# Binder design against an NYN domain-containing protein

The target was an NYN domain-containing protein from the Microgenomates group.

Target sequence: MKRKIGCFAFVDASNIIYGAKAEGWYIDQKKLIRYLKYKFSVKKAFFYYGKDSKNIHKENFLKKLKQFGYILRVKEIKRFGTRTKANCDVDLTMDMLLMIKEYHKAIVLTGDGDFAPLFKYLISKKKEIIIISSPKRTAKELKKIVGDKHIDFGSLKYLLEYKKKRETLN

Starting binder sequence: MDLADMTPEQRVKLMTVRVSMHSEALRAGGDGDEESDIVASYIYSQFRPYAASPEQYREEVRQAREAVRRQR

Predicted complex (target, then binder):
């Protein structure tokens, strides 16, 4: 029997961008969505991004992400005295719960242990959860919950690395 | 007002309002209390850095949970 519902991807942008940067490389977001579609037949890829309103140069970045096919969930970062996660964790969680009948498999690009209760719940509802993240930046509880359904983001560097043209730097 | 400048009572009220708003959206989508409690935990955790101590944070969350439960 063919299943009508498919695979969605949920990208915790700050987590994976920061993780790649800490490992010395930059993610090519066009290559990333192509990989997700090729490897997992992802029907929809949601991109959760906290935008600093003081950095207006990010508008071109967001425009390109939309052109690549991402569905954007953008929140402005508000000043709270200390750096906080934008409210993107709540948005990602709400989307996964509200759309639960629209996917049987979810590819979640995050290593943030705060998602452990959500992933336990979704697995209990018979959803296949695959996480993609850096092993060094992935909570032990997440690895325990998903077991072998964890992909080392660093192992994908050669596929996903952004390479600038030789004549242009920065 | 910055979250760091809020009183414990103000933070409890803000937590309660935010949880209630998301719970209403989940219920409109066909979800129930279990899903609301999952989202609520993420909302509460956003307030942890602003409480004066871990003990104060736990008390604020306890009060918010009770307020949300009374609305059910």
């Amino acid at each position: 029997m063919k299943r009508k519902i498919g695979c969605f991807a949920f990208v915790d942008a700050s987590n994976i961008i920061y993780g790649a940067k800490a490992e010395g490389w930059y993610i090519d977001q066009k290559k990333l969505i192509r990989y997700l579609k090729y490897k997992f037949s992802v029907k929809k890829a949601f991109f959760y991004y906290g935008k600093d309103s003081k950095n207006i140069h990010k508008e071109n970045f967001l425009k390109k992400l939309k052109q690549f096919g991402y569905i954007l969930r953008v929140k402005e970062i508000k000043r709270f005295g200390t750096r906080t996660k934008a409210n993107c964790d709540v948005d990602l969680t709400m989307d996964m719960l509200l759309m639960i009948k629209e996917y049987h498999k979810a590819i979640v690009l995050t290593g943030d242990g705060d998602f452990a209760p959500l992933f336990k719940y979704l697995i209990s509802k018979k959803k296949e959860i695959i996480i993609i993240s850096s092993p060094k930046r992935t909570a032990k509880e997440l690895k325990k919950i998903v077991g072998d359904k964890h992909i080392d983001f660093g192992s994908l560097k050669y596929l996903l690395e952004y390479k600038k043209k030789r004549e242009t730097l920065n | 007002m910055d979250l760091a400048d809020m009183t414990p009572e103000q933070r409890v009220k803000l937590m309660t309002v935010r949880v209630s708003m998301h719970s209403e959206a989940l219920r409109a989508g066909g979800d129930g209390d279990e899903e609301s409690d999952i989202v609520a935990s993420y909302i509460y955790s956003q307030f942890r850095p602003y409480a004066a101590s871990p003990e104060q944070y736990r008390e604020e969350v306890r009060q918010a949970r009770e307020a949300v439960r009374r609305q059910r």

All structures and changes in binding described here were computed, not measured.

## The middle of helix 2 and its surroundings

The first candidate changed the binder's leucine 26 to isoleucine and tyrosine 42 to asparagine. Its predicted grip on the target was looser than the starting design's. Leu26, on helix 1, had rested against target Met94, Leu97 and Leu98. Tyr42, on helix 2, had lain against target Thr93, Asp114 and Phe115 and hydrogen-bonded to the target backbone. The variant could not be placed reliably, so its contacts were unknown.

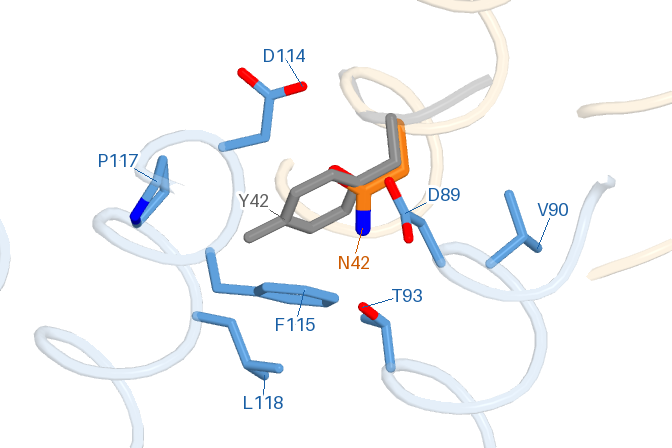
Tyrosine 42 to asparagine, overlaid on the earlier pose, with the old side chain gray, the new one orange and target residues, including Thr93 and Asp114, blue. These views use one predicted model apiece and draw its polar contacts as dashes; the text goes by what most predictions agree on, which may be fewer bonds.

When tyrosine 42 to serine was introduced alone, the modelled complex was weaker. No dependable pose emerged, but a small polar side chain probably could not replace the ring's nonpolar contact.

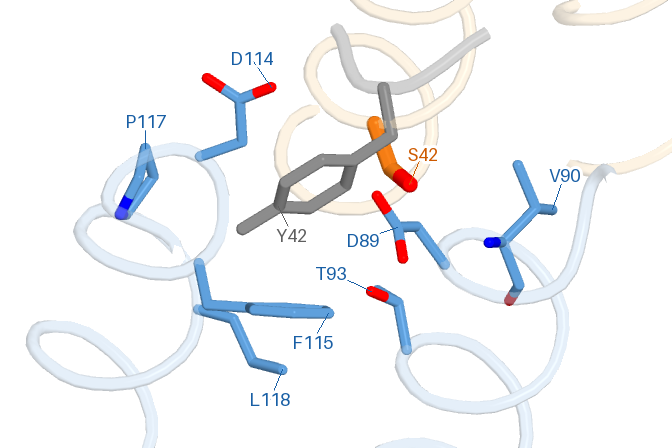
Tyrosine 42 to serine, near target Thr93, Asp114 and Phe115.

Carrying histidine 22 to glutamate, glutamate 35 to aspartate and tyrosine 50 to phenylalanine, the binder was predicted to attach less firmly. His22 had touched target Val90 and Met94, Glu35 had hydrogen-bonded to target Tyr121, and Tyr50 had met target Phe80. The new arrangement was uncertain, and the starting design remained the running best.

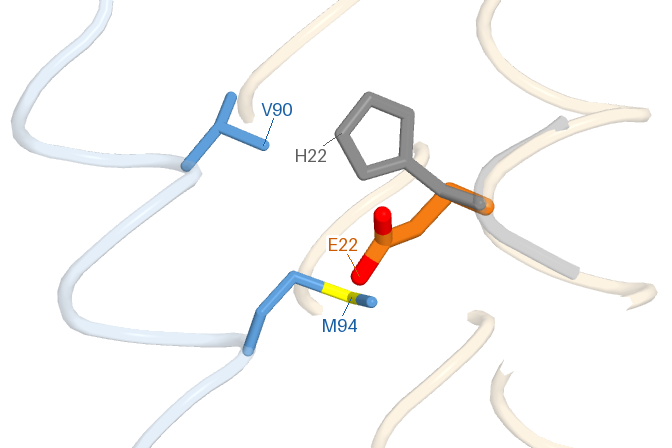
Histidine 22 to glutamate, overlaid on the earlier pose beside target Val90 and Met94.

The tyrosine 42 to valine candidate had a far tighter predicted grip and became the running best. Val42 gave up the backbone hydrogen bonds and settled against target Asp89, Val90 and Thr93. Target Asp114 gained a hydrogen bond from binder Ser45 and a salt bridge from binder Arg48. Removing the ring may have let the helix seat better, while valine, unlike serine or asparagine, kept a nonpolar surface there.

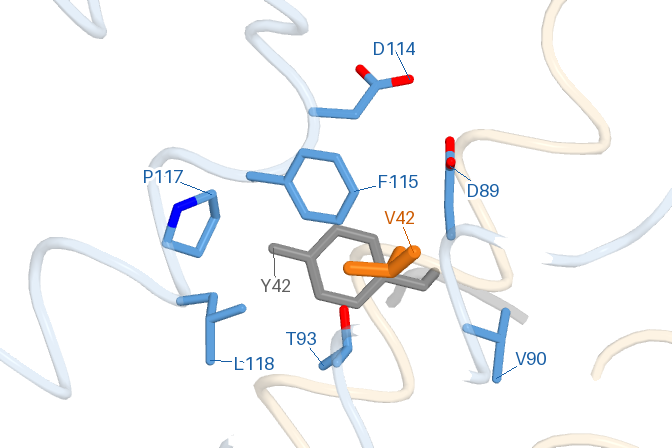
Tyrosine 42 to valine, among target Asp89, Val90, Thr93 and Asp114.

## The loops and the hydrophobic patch

When aspartate 2 to asparagine, glycine 29 to tryptophan and glutamine 46 to histidine were introduced, the computed complex was weaker than the running best. Trp29 reached target Leu98 and His46 kept the contact with target Asn87, but Asn2 lost touch with target Gly81. Binder Leu3 and Tyr50 also left target Phe80 and Arg83, respectively.

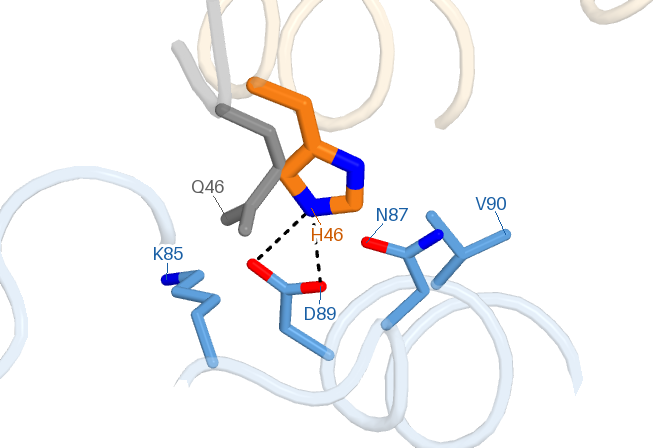
Glutamine 46 to histidine, near target Asn87 and Asp89.

With valine 17 to phenylalanine and leucine 26 to arginine, the binder was expected to attach far less firmly. Val17 had made no lasting target contact, whereas Leu26 had covered the target's hydrophobic patch of Met94, Leu97 and Leu98. Burying a charge there would probably be costly, though no reliable pose confirmed this.

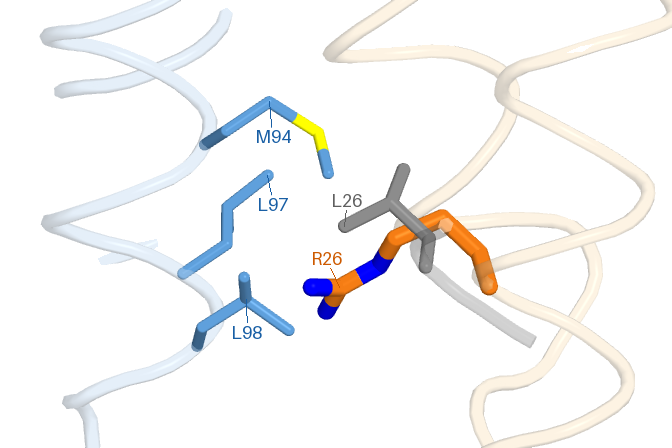
Leucine 26 to arginine, facing target Met94, Leu97 and Leu98.

The candidate with histidine 22 to leucine, glutamate 35 to alanine and tyrosine 50 to phenylalanine had a far looser predicted grip. Leu22 kept target Met94 but lost Val90, and Ala35 only grazed target Leu97 and Tyr121. Phe50 lay against target Phe80, whereas Tyr50 had hydrogen-bonded to target Arg83. Losing that bond and the one to Tyr121 plausibly contributed.

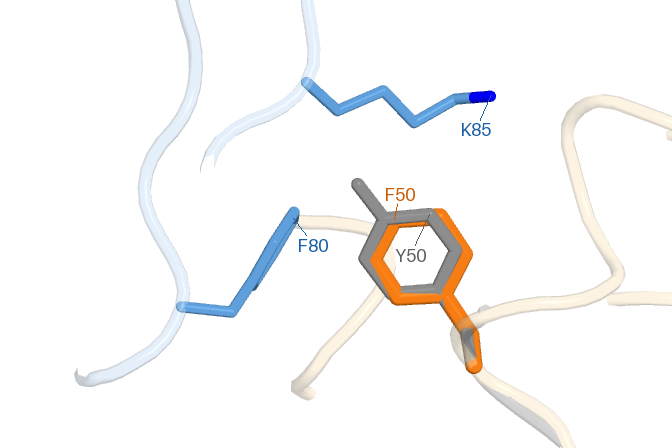
Tyrosine 50 to phenylalanine near target Phe80 and Lys85, with the old binder overlaid on the new pose.

When leucine 3 to arginine, histidine 22 to phenylalanine and leucine 26 to tyrosine were introduced, the modelled complex was far weaker. Leu3 had touched target Phe80, and the other two had shared target Met94. Two larger rings may have crowded that patch, but the pose was unresolved.

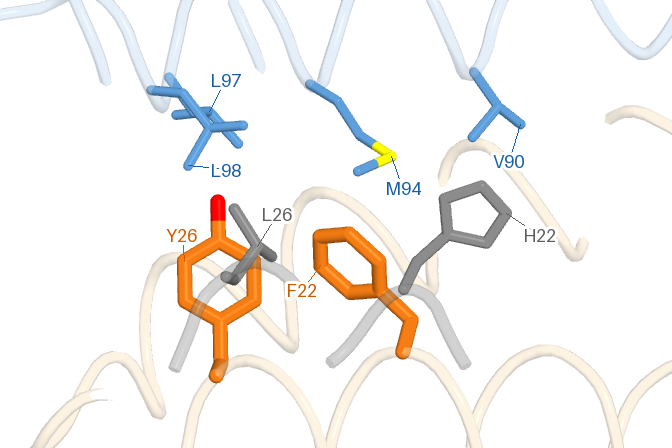
Leucine 26 to tyrosine and histidine 22 to phenylalanine, by target Val90, Met94, Leu97 and Leu98.

Carrying methionine 1 to glycine, glycine 29 to tryptophan and glutamine 46 to tryptophan, the binder was predicted to hold far less firmly. Met1 and Gly29 had only brushed the target, while Gln46 had rested on target Asn87. Tryptophan perhaps suited that polar spot poorly, though no trustworthy structure showed it.

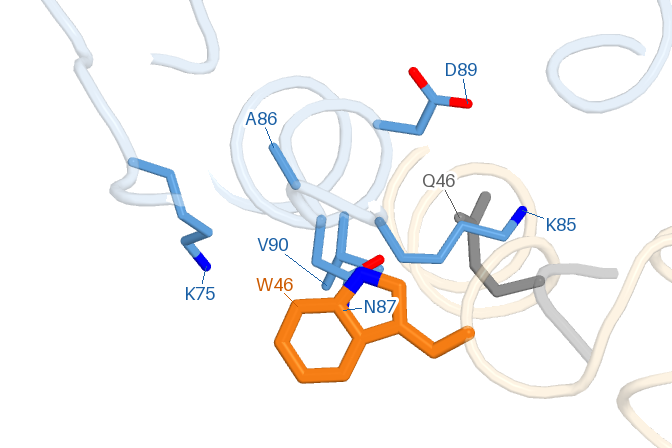
Glutamine 46 to tryptophan, overlaid on the earlier pose near target Lys85, Asn87 and Asp89.

With glutamate 35 to methionine and tyrosine 50 to glutamate, the computed grip was far looser. The variant's placement was uncertain, but methionine could not reproduce glutamate's hydrogen bond to target Tyr121, and Glu50 had no ring to lay against target Arg83.

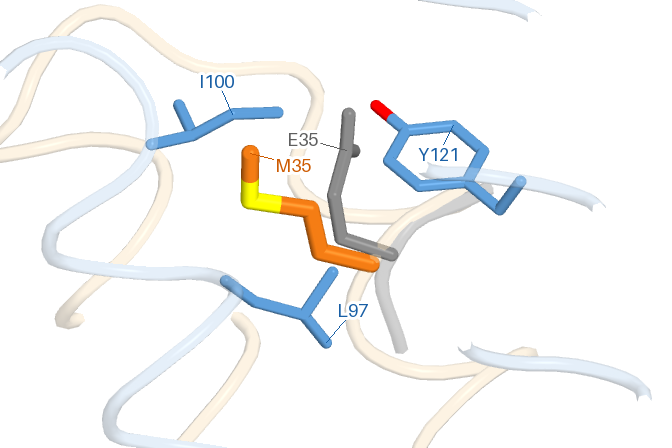
Glutamate 35 to methionine, beside target Leu97, Ile100 and Tyr121.

## Target Asp114 and the surface across both binder helices

When arginine 18 to glutamate and serine 45 to alanine were introduced, the predicted complex was far tighter, and both changes joined Val42 in the running best. Arg18 had skimmed target Phe80 and Asn87, whereas Glu18 made no steady contact. Ala45 stayed against target Asp114 without serine's hydrogen bond, and binder Leu3 and Tyr50 lost their packing against target Phe80 and Arg83. These contacts did not explain the gain, although alanine's preference for helices may have helped.

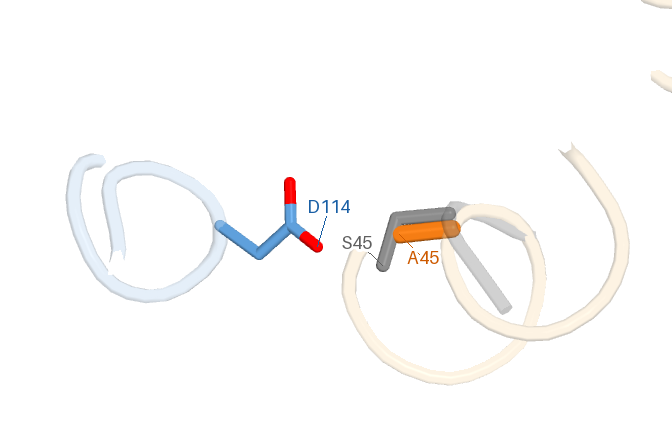
Serine 45 to alanine, next to target Asp114.

Carrying glycine 29 to alanine, the binder was expected to attach about as firmly as before, and the change was not kept. Both residues only grazed target Leu98, so the methyl group apparently added little.

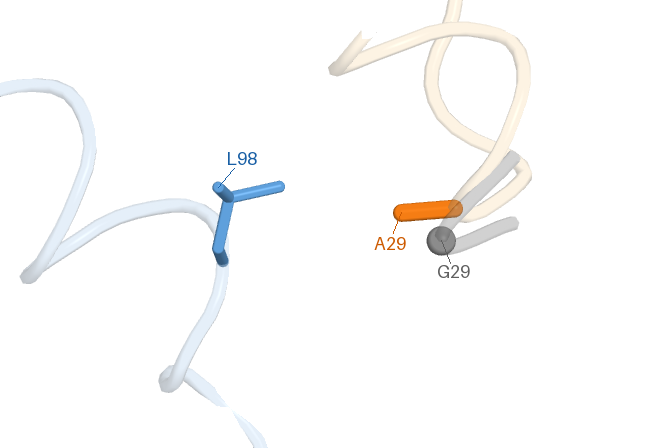
Glycine 29 to alanine, near target Leu98.

The candidate with histidine 22 to isoleucine, leucine 26 to methionine and glutamine 46 to isoleucine had a far looser modelled grip. The binder sat differently: Ile22 moved onto the hydrophobic patch, Met26 had no stable partner, and Ile46 met target Asp89, Val90 and Thr93, which Val42 had covered. The new contacts apparently did not compensate for the shift.

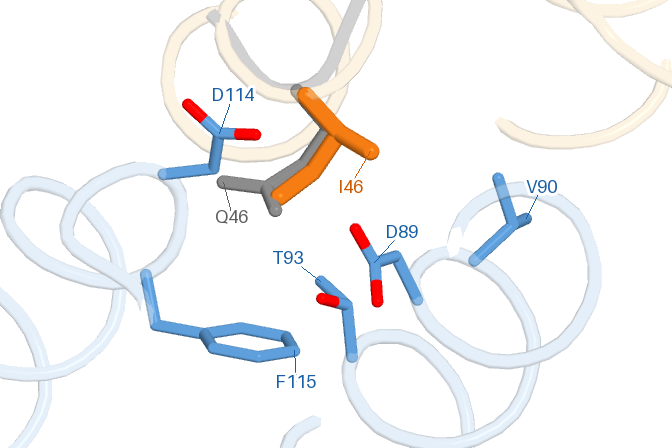
Glutamine 46 to isoleucine near target Asp89, Val90 and Thr93, with the old binder overlaid on the new pose.

When isoleucine 38 to aspartate was introduced, the computed complex was far weaker. Ile38 had nestled against target Leu118 and Tyr121. No convincing pose remained, probably because a short, charged side chain suited that nonpolar surface poorly.

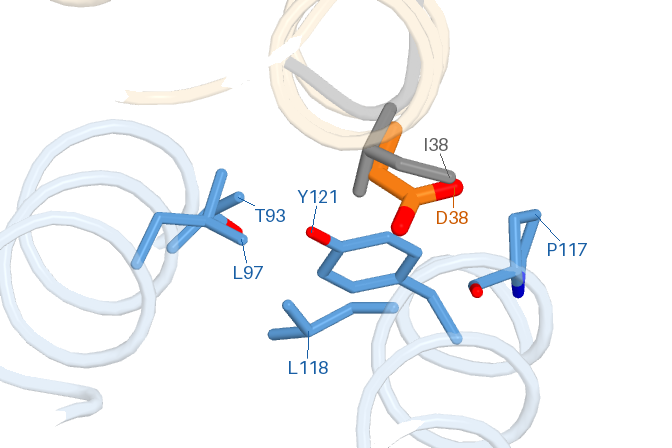
Isoleucine 38 to aspartate, overlaid on the earlier pose by target Leu118 and Tyr121.

Carrying alanine 25 to arginine, aspartate 31 to phenylalanine and glutamine 46 to asparagine, the binder was predicted to attach more firmly and became the running best. All three positions had made only glancing contacts. Now Arg25 lay against target Met94, Phe31 covered target Leu97, Leu98 and Ile100, and Asn46 hydrogen-bonded to target Asn87 and Asp89. Both nonpolar burial and polar pairing could have helped, but no change was tested alone.

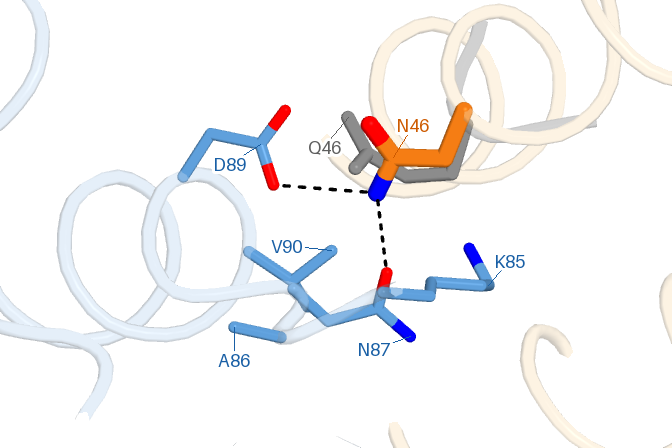
Glutamine 46 to asparagine, beside target Asn87 and Asp89.

## The whole interface

That candidate was the best overall, with far stronger predicted binding than the start. It carried Glu18, Arg25, Phe31, Val42, Ala45 and Asn46.

Final binder sequence: MDLADMTPEQRVKLMTVEVSMHSERLRAGGFGDEESDIVASVIYANFRPYAASPEQYREEVRQAREAVRRQR

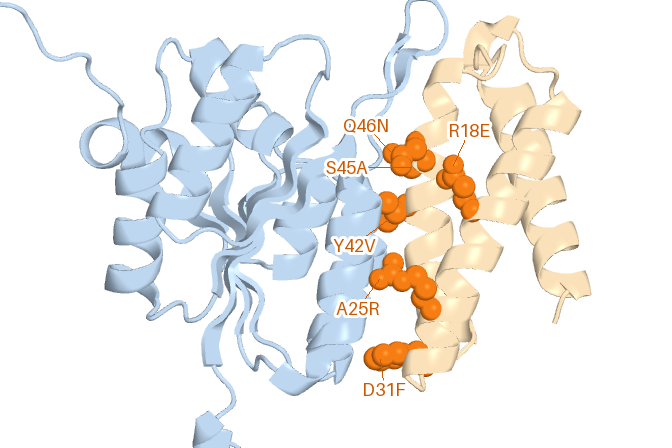
The final complex, with the target pale blue, the binder pale orange and side chains differing from the start as orange spheres.

The predictions favored a nonpolar core on the binder: compact Val42 against target Val90 and Thr93, Ile38 against target Leu118 and Tyr121, and Leu26 and Phe31 over target Leu97 and Leu98. Around it, they favored keeping His22 beside target Met94 and Tyr50 beside target Arg83, with polar links from Glu35 to target Tyr121, Asn46 to target Asn87 and Asp89, and Arg48 to target Asp114. Glu18 and Ala45 were supported only as a pair, and Arg25, Phe31 and Asn46 only as a trio.

Single changes argued against a bulky ring or a small polar side chain at binder position 42, and against an acid at 38. Less directly, combined changes argued against replacing His22, Leu26, Glu35 or Tyr50, and against aromatic or nonpolar residues at 46.